Side-chain changes in a nanobody against an anti-sigma factor antagonist

The target was an anti-sigma factor antagonist from Cryptosporangium.

Target sequence: MRERQGRAVGARSATRSKPESFGRLRVTVDDREHYALVTVAGEVDVTTGSQLREPLHELVEQRKHRHVVDLREVTFLDSTGLGILVSDHKRLRDRDGSLHVVTVPGIVSRVFRLTGVDRVVPLVDTIEQAEEALGLSPNRP

Starting nanobody, numbered sequentially and not by an antibody scheme: QVQLVESGGGLVQVGGSLRLSCVVSGSDFSLYIVGWYRQAPGKRREMVADIYFNGATYYAGSVKGRFTISRDNAKKTSYLQMNNVKPEDTGVYYCRLLFRRAYWGQGTQVTVSS

Modelled complex:
């Protein structure tokens, strides 16, 4: 049995856009004044992991050492994804920085609890709570 | 509700030592990541040390080897032992508790004099 996959080869990967942002994983970076917001949507696994790992590494090279990673639109996260987040946490701690991960109740947050990653990487429910944890909220009681 | 009270701040000479305490009420203290942060006038609040509920600790590079964070879950208290203090350690020191959201204390002033 033979499978064939016809695919047109483009002249170049991208001229104005980032085609890889439309695959199974989308990562958007919003470089804010006091932290970088990294929004992740889709599936994080061995085949997509570089799309998350590389932006996190770039932020550290740019001396942005406070990351808020929003996983609320993530539909699948395996050991590759967990390892990327644990590595980012360790790298940031070595540079006086921090990682906060935004989740909602569901399969992703349960994976964090079952693996014990929530004991290493701080979890919050909202971006506002991440800002409160960083001491940035203009919170008035 | 959750309340945090820092204490132990004051005037300390360069090279001296000081111990800060953070006493917590109204919560299950054992669930929290406890942090100490500081803020000098005109600067952003910065992390000094964190201690996790599993006992793991992390320190800012500027205080590593000089400061020690600890916790006593039975007393619902965290301590920051500050040794060999330097003028740049001057600031207001805040205790932070983190479990899904953060709670901050009112702060305690530390002033390092030469």
């Amino acid at each position: 049995m033979r499978e064939r996959q016809g695919r047109a080869v483009g002249a170049r990967s991208a001229t104005r856009s980032k085609p890889e942002s439309f695959g199974r994983l989308r990562v958007t970076v919003d470089d804010r004044e006091h932290y970088a917001l990294v929004t992740v949507a889709g599936e994080v696994d061995v085949t997509t992991g570089s799309q998350l790992r590389e932006p996190l590494h770039e932020l550290v090279e740019q001396r942005k050492h406070r990351h808020v990673v929003d996983l609320r639109e993530v539909t699948f996260l395996d050991s590759t994804g967990l390892g990327i987040l644990v590595s980012d946490h360790k790298r940031l701690r070595d540079r006086d920085g921090s990682l906060h991960v935004v989740t909602v109740p569901g399969i992703v947050s349960r994976v964090f609890r079952l693996t014990g990653v929530d004991r290493v990487v701080p979890l919050v429910d909202t971006i506002e709570q991440a800002e409160e944890a960083l001491g940035l909220s203009p919170n008035r009681p | 509700q959750v309340q945090l009270v820092e204490s132990g701040g004051g005037l300390v000479q360069v090279g001296g030592s000081l111990r800060l305490s953070c006493v917590v009420s109204g919560s299950d203290f054992s669930l929290y990541i406890v942090g100490w942060y500081r803020q000098a006038p005109g600067k952003r609040r910065e992390m000094v040390a964190d201690i996790y509920f599993n006992g793991a600790t992390y320190y800012a590079g500027s205080v590593k080897g000089r400061f020690t964070i600890s916790r006593d879950n039975a007393k619902k208290t965290s301590y920051l032992q500050m040794n060999n203090v330097k003028p740049e350690d001057t600031g207001v020191y805040y205790c932070r508790l983190l479990f899904r959201r953060a709670y901050w204390g009112q702060g305690t002033q530390v002033t390092v004099s030469s």

All structures and binding effects described here were predicted by computation, and none was measured in an experiment.

1. The first candidate combined Phe29Leu in the binder's CDR1 with Phe53Ser, Ala56Thr and Thr57Lys in CDR2. Of the four original residues, only Phe53 had a steady contact, resting against target Arg119. The candidate ranked far better than the start and became the current lead. None of the new residues engaged the target steadily, and binder Tyr52 lost its hydrogen bond to the backbone of target Val120. The contacts therefore did not explain the gain, and no single change could be credited.

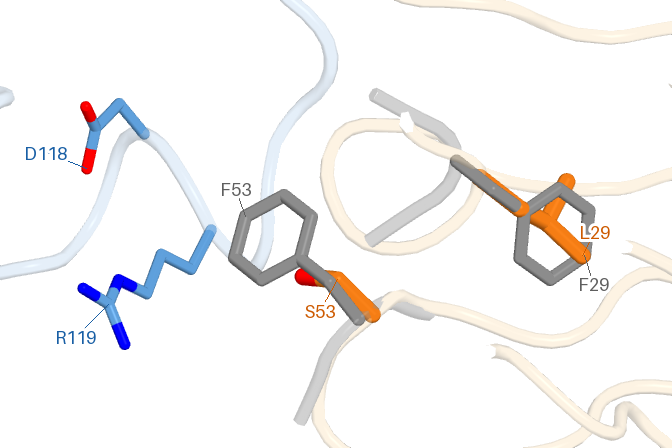
Phe53Ser and Phe29Leu are shown with target Asp118 and Arg119, with old side chains in gray, new ones in orange and target residues in blue. Here and below, any dashes link polar atoms that lie close in one sampled model; only those that persist from model to model count as bonds in the text.

2. Tyr58Phe removed the hydroxyl from a CDR2 tyrosine that hydrogen-bonded to target His89 and lay against both His89 and Arg93. Predicted affinity decreased sharply. The phenylalanine kept only the Arg93 contact, and binder Leu98 lost touch with target Ala133. New hydrogen bonds, from binder Tyr52 to target His89 and from binder Arg96 to target His100, did not compensate. The hydroxyl probably helped to fix the ring against this target helix.

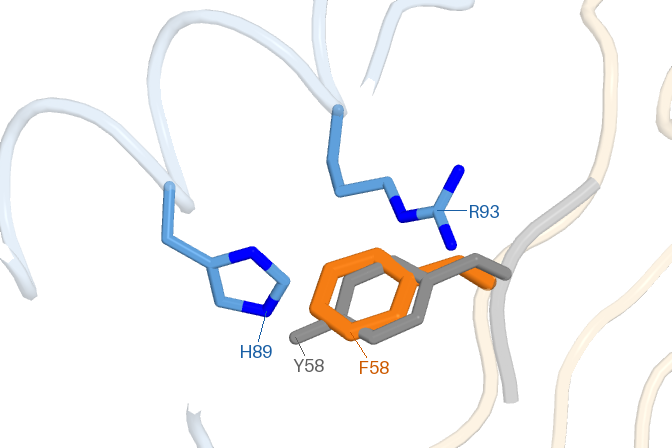
Tyr58Phe is shown with target His89 and Arg93.

3. Asn54Asp, Leu98Ile, Arg101His and Ala102Gly were made together. In the current lead, Asn54 grazed target Arg119, Leu98 sat against target Pro122 and Ala133, and Ala102 also met Ala133. Binder Arg101 lay along target Gln129 and formed a salt bridge with Glu132. This candidate ranked far worse and could not be placed reliably on the target. Disturbing three CDR3 contact residues at once was a plausible cause, though this result could not apportion the loss.

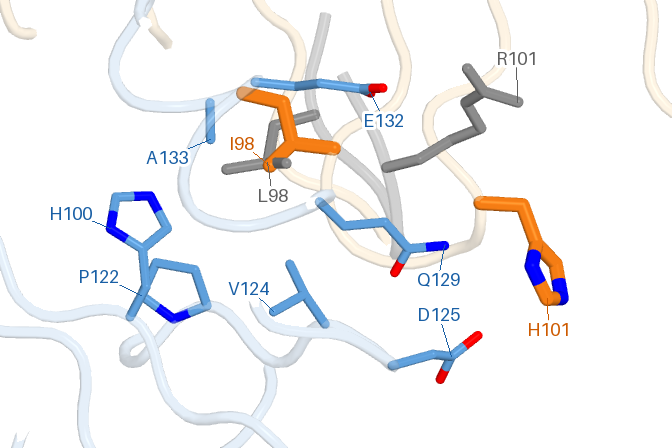
Leu98Ile and Arg101His are shown with target residues including Pro122, Gln129, Glu132 and Ala133.

4. Leu98Ile was next made alone, at the CDR3 position that spanned target Pro122 and Ala133. The change was predicted to be highly damaging. Isoleucine retained Pro122 but lost Ala133, and the hydrogen bond from binder Tyr58 to target His89 also disappeared. Leucine and isoleucine are equal in size and both nonpolar, so shape was the likely issue: a branch nearer the backbone may have kept the side chain from reaching both partners.

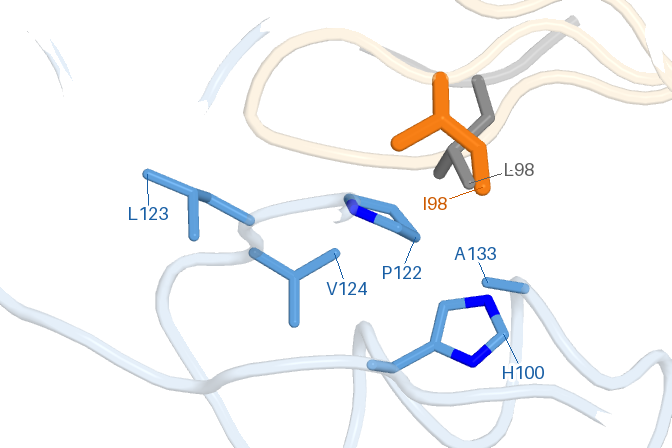
Leu98Ile is shown with target His100, Pro122, Leu123, Val124 and Ala133.

5. Tyr52Gln replaced a CDR2 ring that, in the current lead, contacted target His89 and Val120 and hydrogen-bonded to Arg93. It was expected to hurt binding badly. Glutamine made only glancing contact with target His89, Arg93, Arg119 and Val120. Binder Tyr58 also lost its bond to target His89, and binder Leu98 its contact with target Ala133. A flexible amide apparently could not supply the broad, rigid surface of the ring.

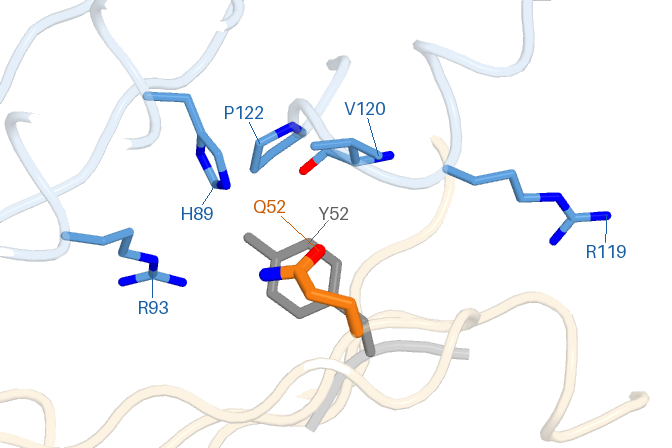
Tyr52Gln is shown with target His89, Arg93, Arg119, Val120 and Pro122.

6. This candidate carried Tyr58His, Arg96Lys, Arg100Val and Ala102Val. Tyr58 had engaged target His89 and Arg93, and Arg100 had formed a salt bridge with target Asp125. Arg96 and Ala102 had both touched target Ala133, the arginine also hydrogen-bonding to its backbone. The set ranked far worse than the current lead, and no dependable binding geometry emerged. Valine could not keep a salt bridge, and the shorter histidine and lysine may have missed their partners, but these effects were not separated.

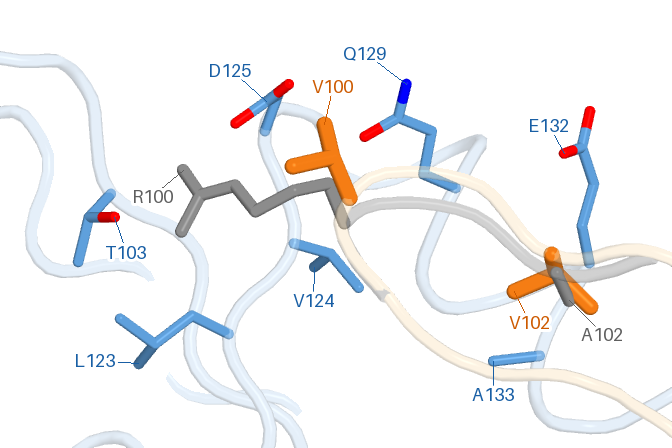
Arg100Val and Ala102Val are overlaid on the current lead's pose, with target residues including Leu123, Asp125 and Ala133.

7. Asp50Asn, Asn54Tyr, Arg100Leu and Arg101Gln came as a group. Binder Asp50, Arg100 and Arg101 had paired with target Arg93, Asp125 and Glu132 respectively, while Asn54 had brushed target Arg119. A large decrease in predicted affinity followed, and the binder's position became uncertain. Neutralizing the binder's side of these salt bridges was a likely reason, although the added bulk at position 54 could have contributed.

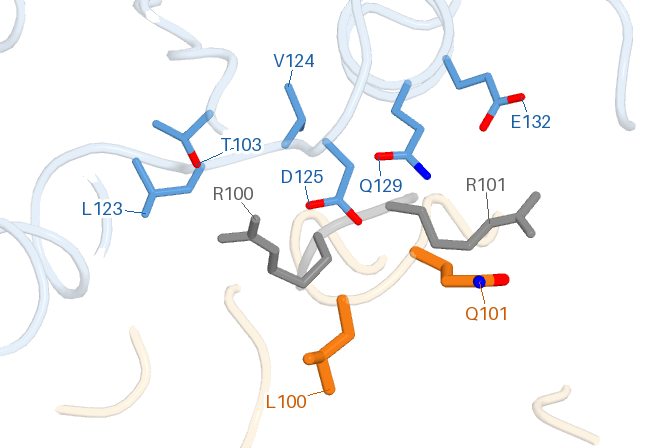
Arg100Leu and Arg101Gln are overlaid on the current lead's pose, with target residues including Asp125, Gln129 and Glu132.

8. Arg101His alone altered the CDR3 arginine that rested on target Gln129 and paired with Glu132. The candidate ranked worse than the current lead. Histidine formed a hydrogen bond to Gln129, but the salt bridge was gone. Being shorter and mostly uncharged at neutral pH, it was probably a poor partner for the glutamate.

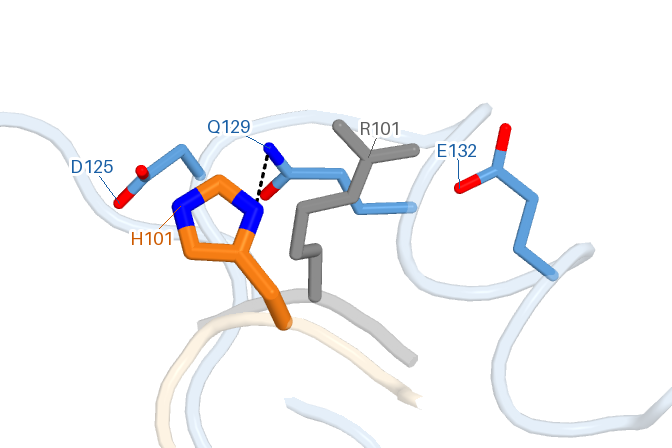
Arg101His is shown with target Asp125, Gln129 and Glu132.

9. Tyr58Ala removed both the ring that lay against target His89 and Arg93 and the hydroxyl that bonded to His89. The prediction was of a severely damaging change. Alanine scarcely reached Arg93, and binder Leu98 lost target Ala133, although binder Arg96 gained a hydrogen bond to target His100. Taken with Tyr58Phe, this suggested that the site favored the whole tyrosine, with the ring holding the hydroxyl in place.

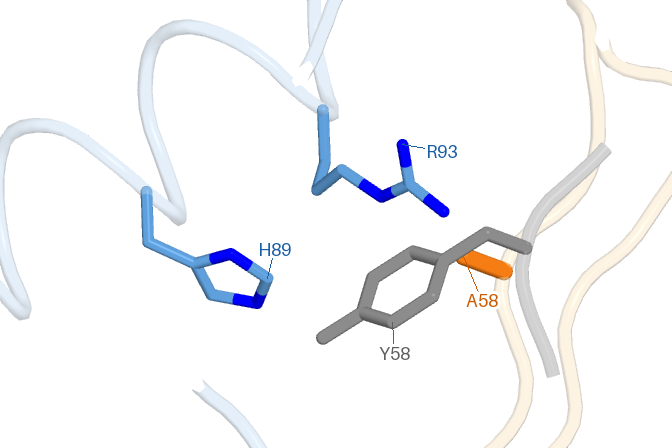
Tyr58Ala is shown with target His89 and Arg93.

10. Tyr52Glu, Tyr58Arg, Arg96Tyr and Leu98Ala altered two binder loops. The tyrosines had shared target His89 and Arg93, with Tyr52 also reaching Val120. Arg96 had bonded to the backbone of target Ala133, and Leu98 had covered Ala133 and Pro122. The combination ranked far worse, leaving no trustworthy model of the complex. Loss of aromatic and aliphatic packing may have been responsible, in line with the single changes at positions 52, 58 and 98.

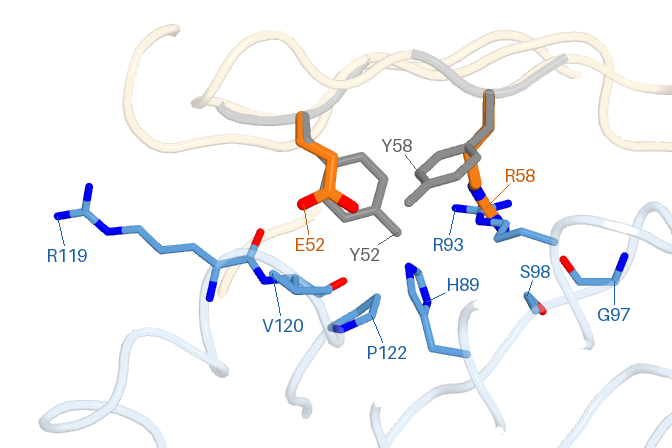
Tyr52Glu and Tyr58Arg are overlaid on the current lead's pose, with target residues including His89, Arg93, Arg119 and Val120.

11. The next candidate contained Asp50Asn, Tyr58Arg, Tyr59Leu and Leu98Pro. Asp50 had paired with target Arg93, Tyr58 had held target His89 and Arg93, Tyr59 had skimmed target Asp96, and Leu98 had contacted target Pro122 and Ala133. Together the changes were expected to hurt greatly. The binder had no well-defined placement, so new contacts could not be assigned. Removing a negative charge and adding a positive one beside target Arg93 was plausibly unfavorable, and proline may have distorted CDR3.

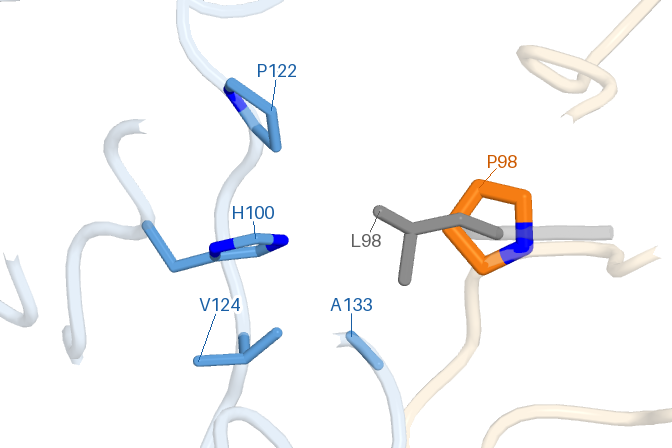
Leu98Pro is overlaid on the current lead's pose, with target His100, Pro122, Val124 and Ala133.

12. Tyr58Asn, Leu98Thr, Arg100Leu and Arg101Thr each shortened a side chain. Tyr58 had met target His89 and Arg93, Leu98 had met target Pro122 and Ala133, and the arginines had paired with target Asp125 and Glu132. Predicted affinity decreased steeply, and the arrangement of the complex was left unresolved. Packing and charge pairing probably suffered together, with no one change identifiable as the cause.

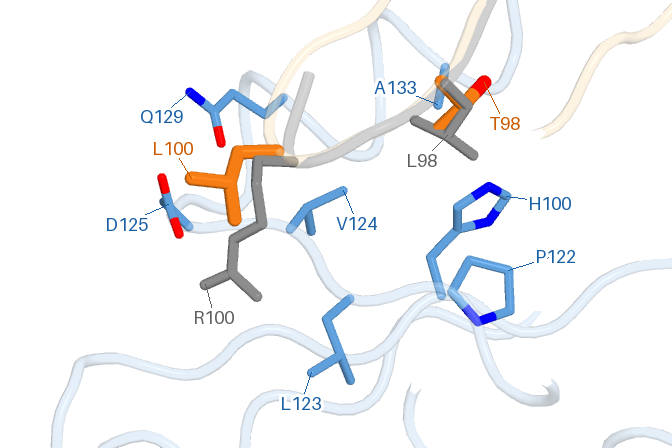
Arg100Leu and Leu98Thr are overlaid on the current lead's pose, with target residues including Pro122, Leu123, Asp125 and Ala133.

13. Asn54Asp alone placed a negative charge at a CDR2 position that had only fleeting contact with target Arg119. It was predicted to be advantageous, and this candidate became the current lead. Asp54 had no persistent target contact, so direct interactions did not account for the gain. Longer-range attraction to Arg119 was one possibility. The same change had been present in candidate 3, where the accompanying CDR3 changes presumably outweighed it.

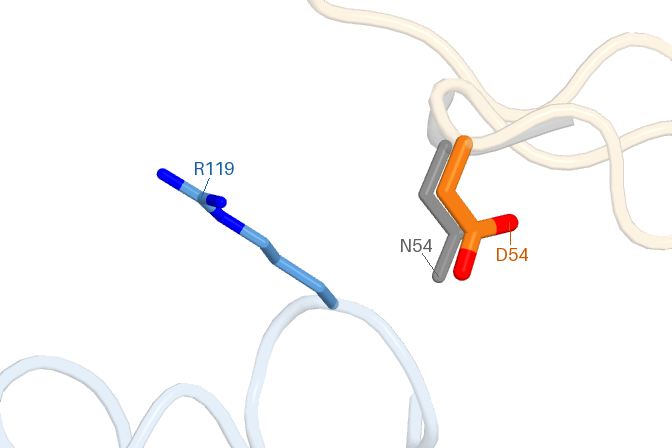
Asn54Asp is shown with target Arg119.

14. Arg101His was made again, now in the lead carrying Asp54, where Arg101 still lay along target Gln129 and paired with Glu132. The candidate ranked far worse. As before, histidine hydrogen-bonded to Gln129 and lacked the salt bridge, which supported the inference that a long, positive side chain suited this position. The contacts did not show why the penalty was larger this time.

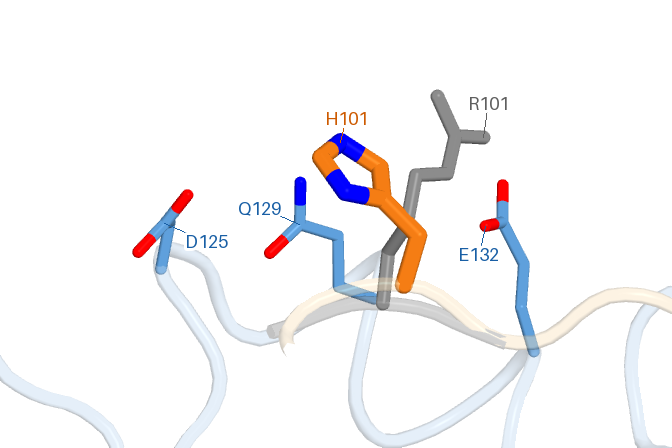
Arg101His is shown with target Asp125, Gln129 and Glu132.

15. Arg96Val replaced the CDR3 arginine that leaned on target Ala133 and hydrogen-bonded to its backbone. This single change was predicted to be very damaging, and the binder could no longer be positioned with confidence. Valine is short and has no side-chain hydrogen-bond donor, so loss of the backbone bond was a likely cause, although an effect on the loop's shape was also possible.

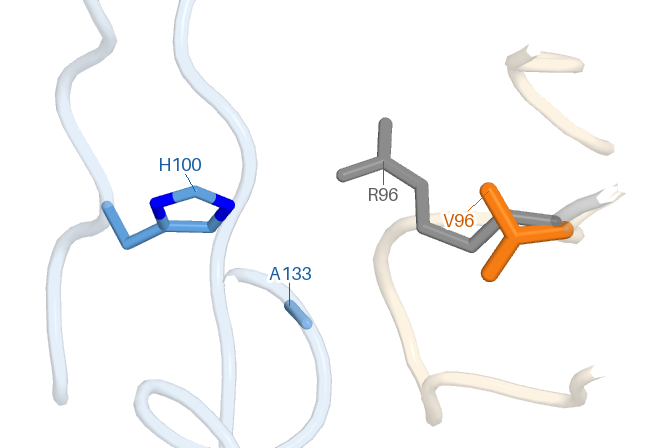
Arg96Val is overlaid on the current lead's pose, with target His100 and Ala133.

The best design was candidate 13, which carried Phe29Leu, Phe53Ser, Asn54Asp, Ala56Thr and Thr57Lys. It ranked far better than the start, and its interface was predicted with confidence.

Final sequence: QVQLVESGGGLVQVGGSLRLSCVVSGSDLSLYIVGWYRQAPGKRREMVADIYSDGTKYYAGSVKGRFTISRDNAKKTSYLQMNNVKPEDTGVYYCRLLFRRAYWGQGTQVTVSS

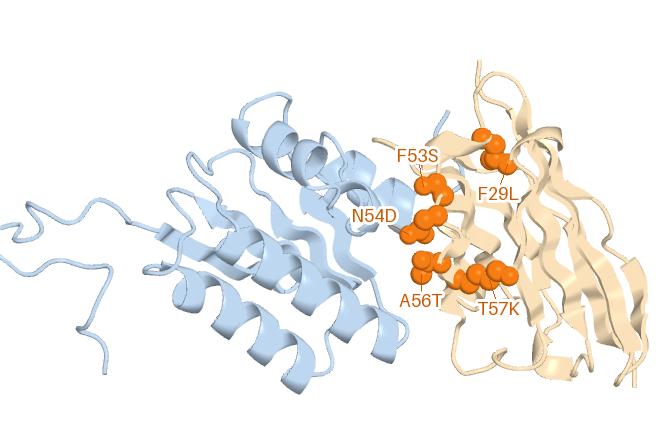
The whole final complex is shown with the target in pale blue, the binder in pale orange and the side chains that differ from the start as orange spheres.

Against this target, the predictions favored keeping two groups of binder contacts. In CDR2 they favored tyrosine at position 58, for its hydrogen bond to target His89 and its packing against His89 and Arg93, and tyrosine at 52, which in the final design lay against target Arg119 and Val120. In CDR3 they favored arginine at 96 to reach the backbone of target Ala133, leucine at 98 to span target Pro122 and Ala133, and arginine at 101 to pair with target Glu132. Single changes supported each of these preferences.

The evidence was weaker for the salt bridges from binder Asp50 to target Arg93 and from binder Arg100 to target Asp125, and for the small binder Ala102 against target Ala133, because these positions were changed only in groups. Binder Ile33, Arg44, Gly61 and Trp104 also touched the target but were never varied.

The predictions disfavored shortening or neutralizing the main contact residues, and even conservative swaps such as Tyr58Phe and Leu98Ile. The changes they favored lay outside that core, at positions left with no steady target contact, and included an acidic side chain at binder position 54.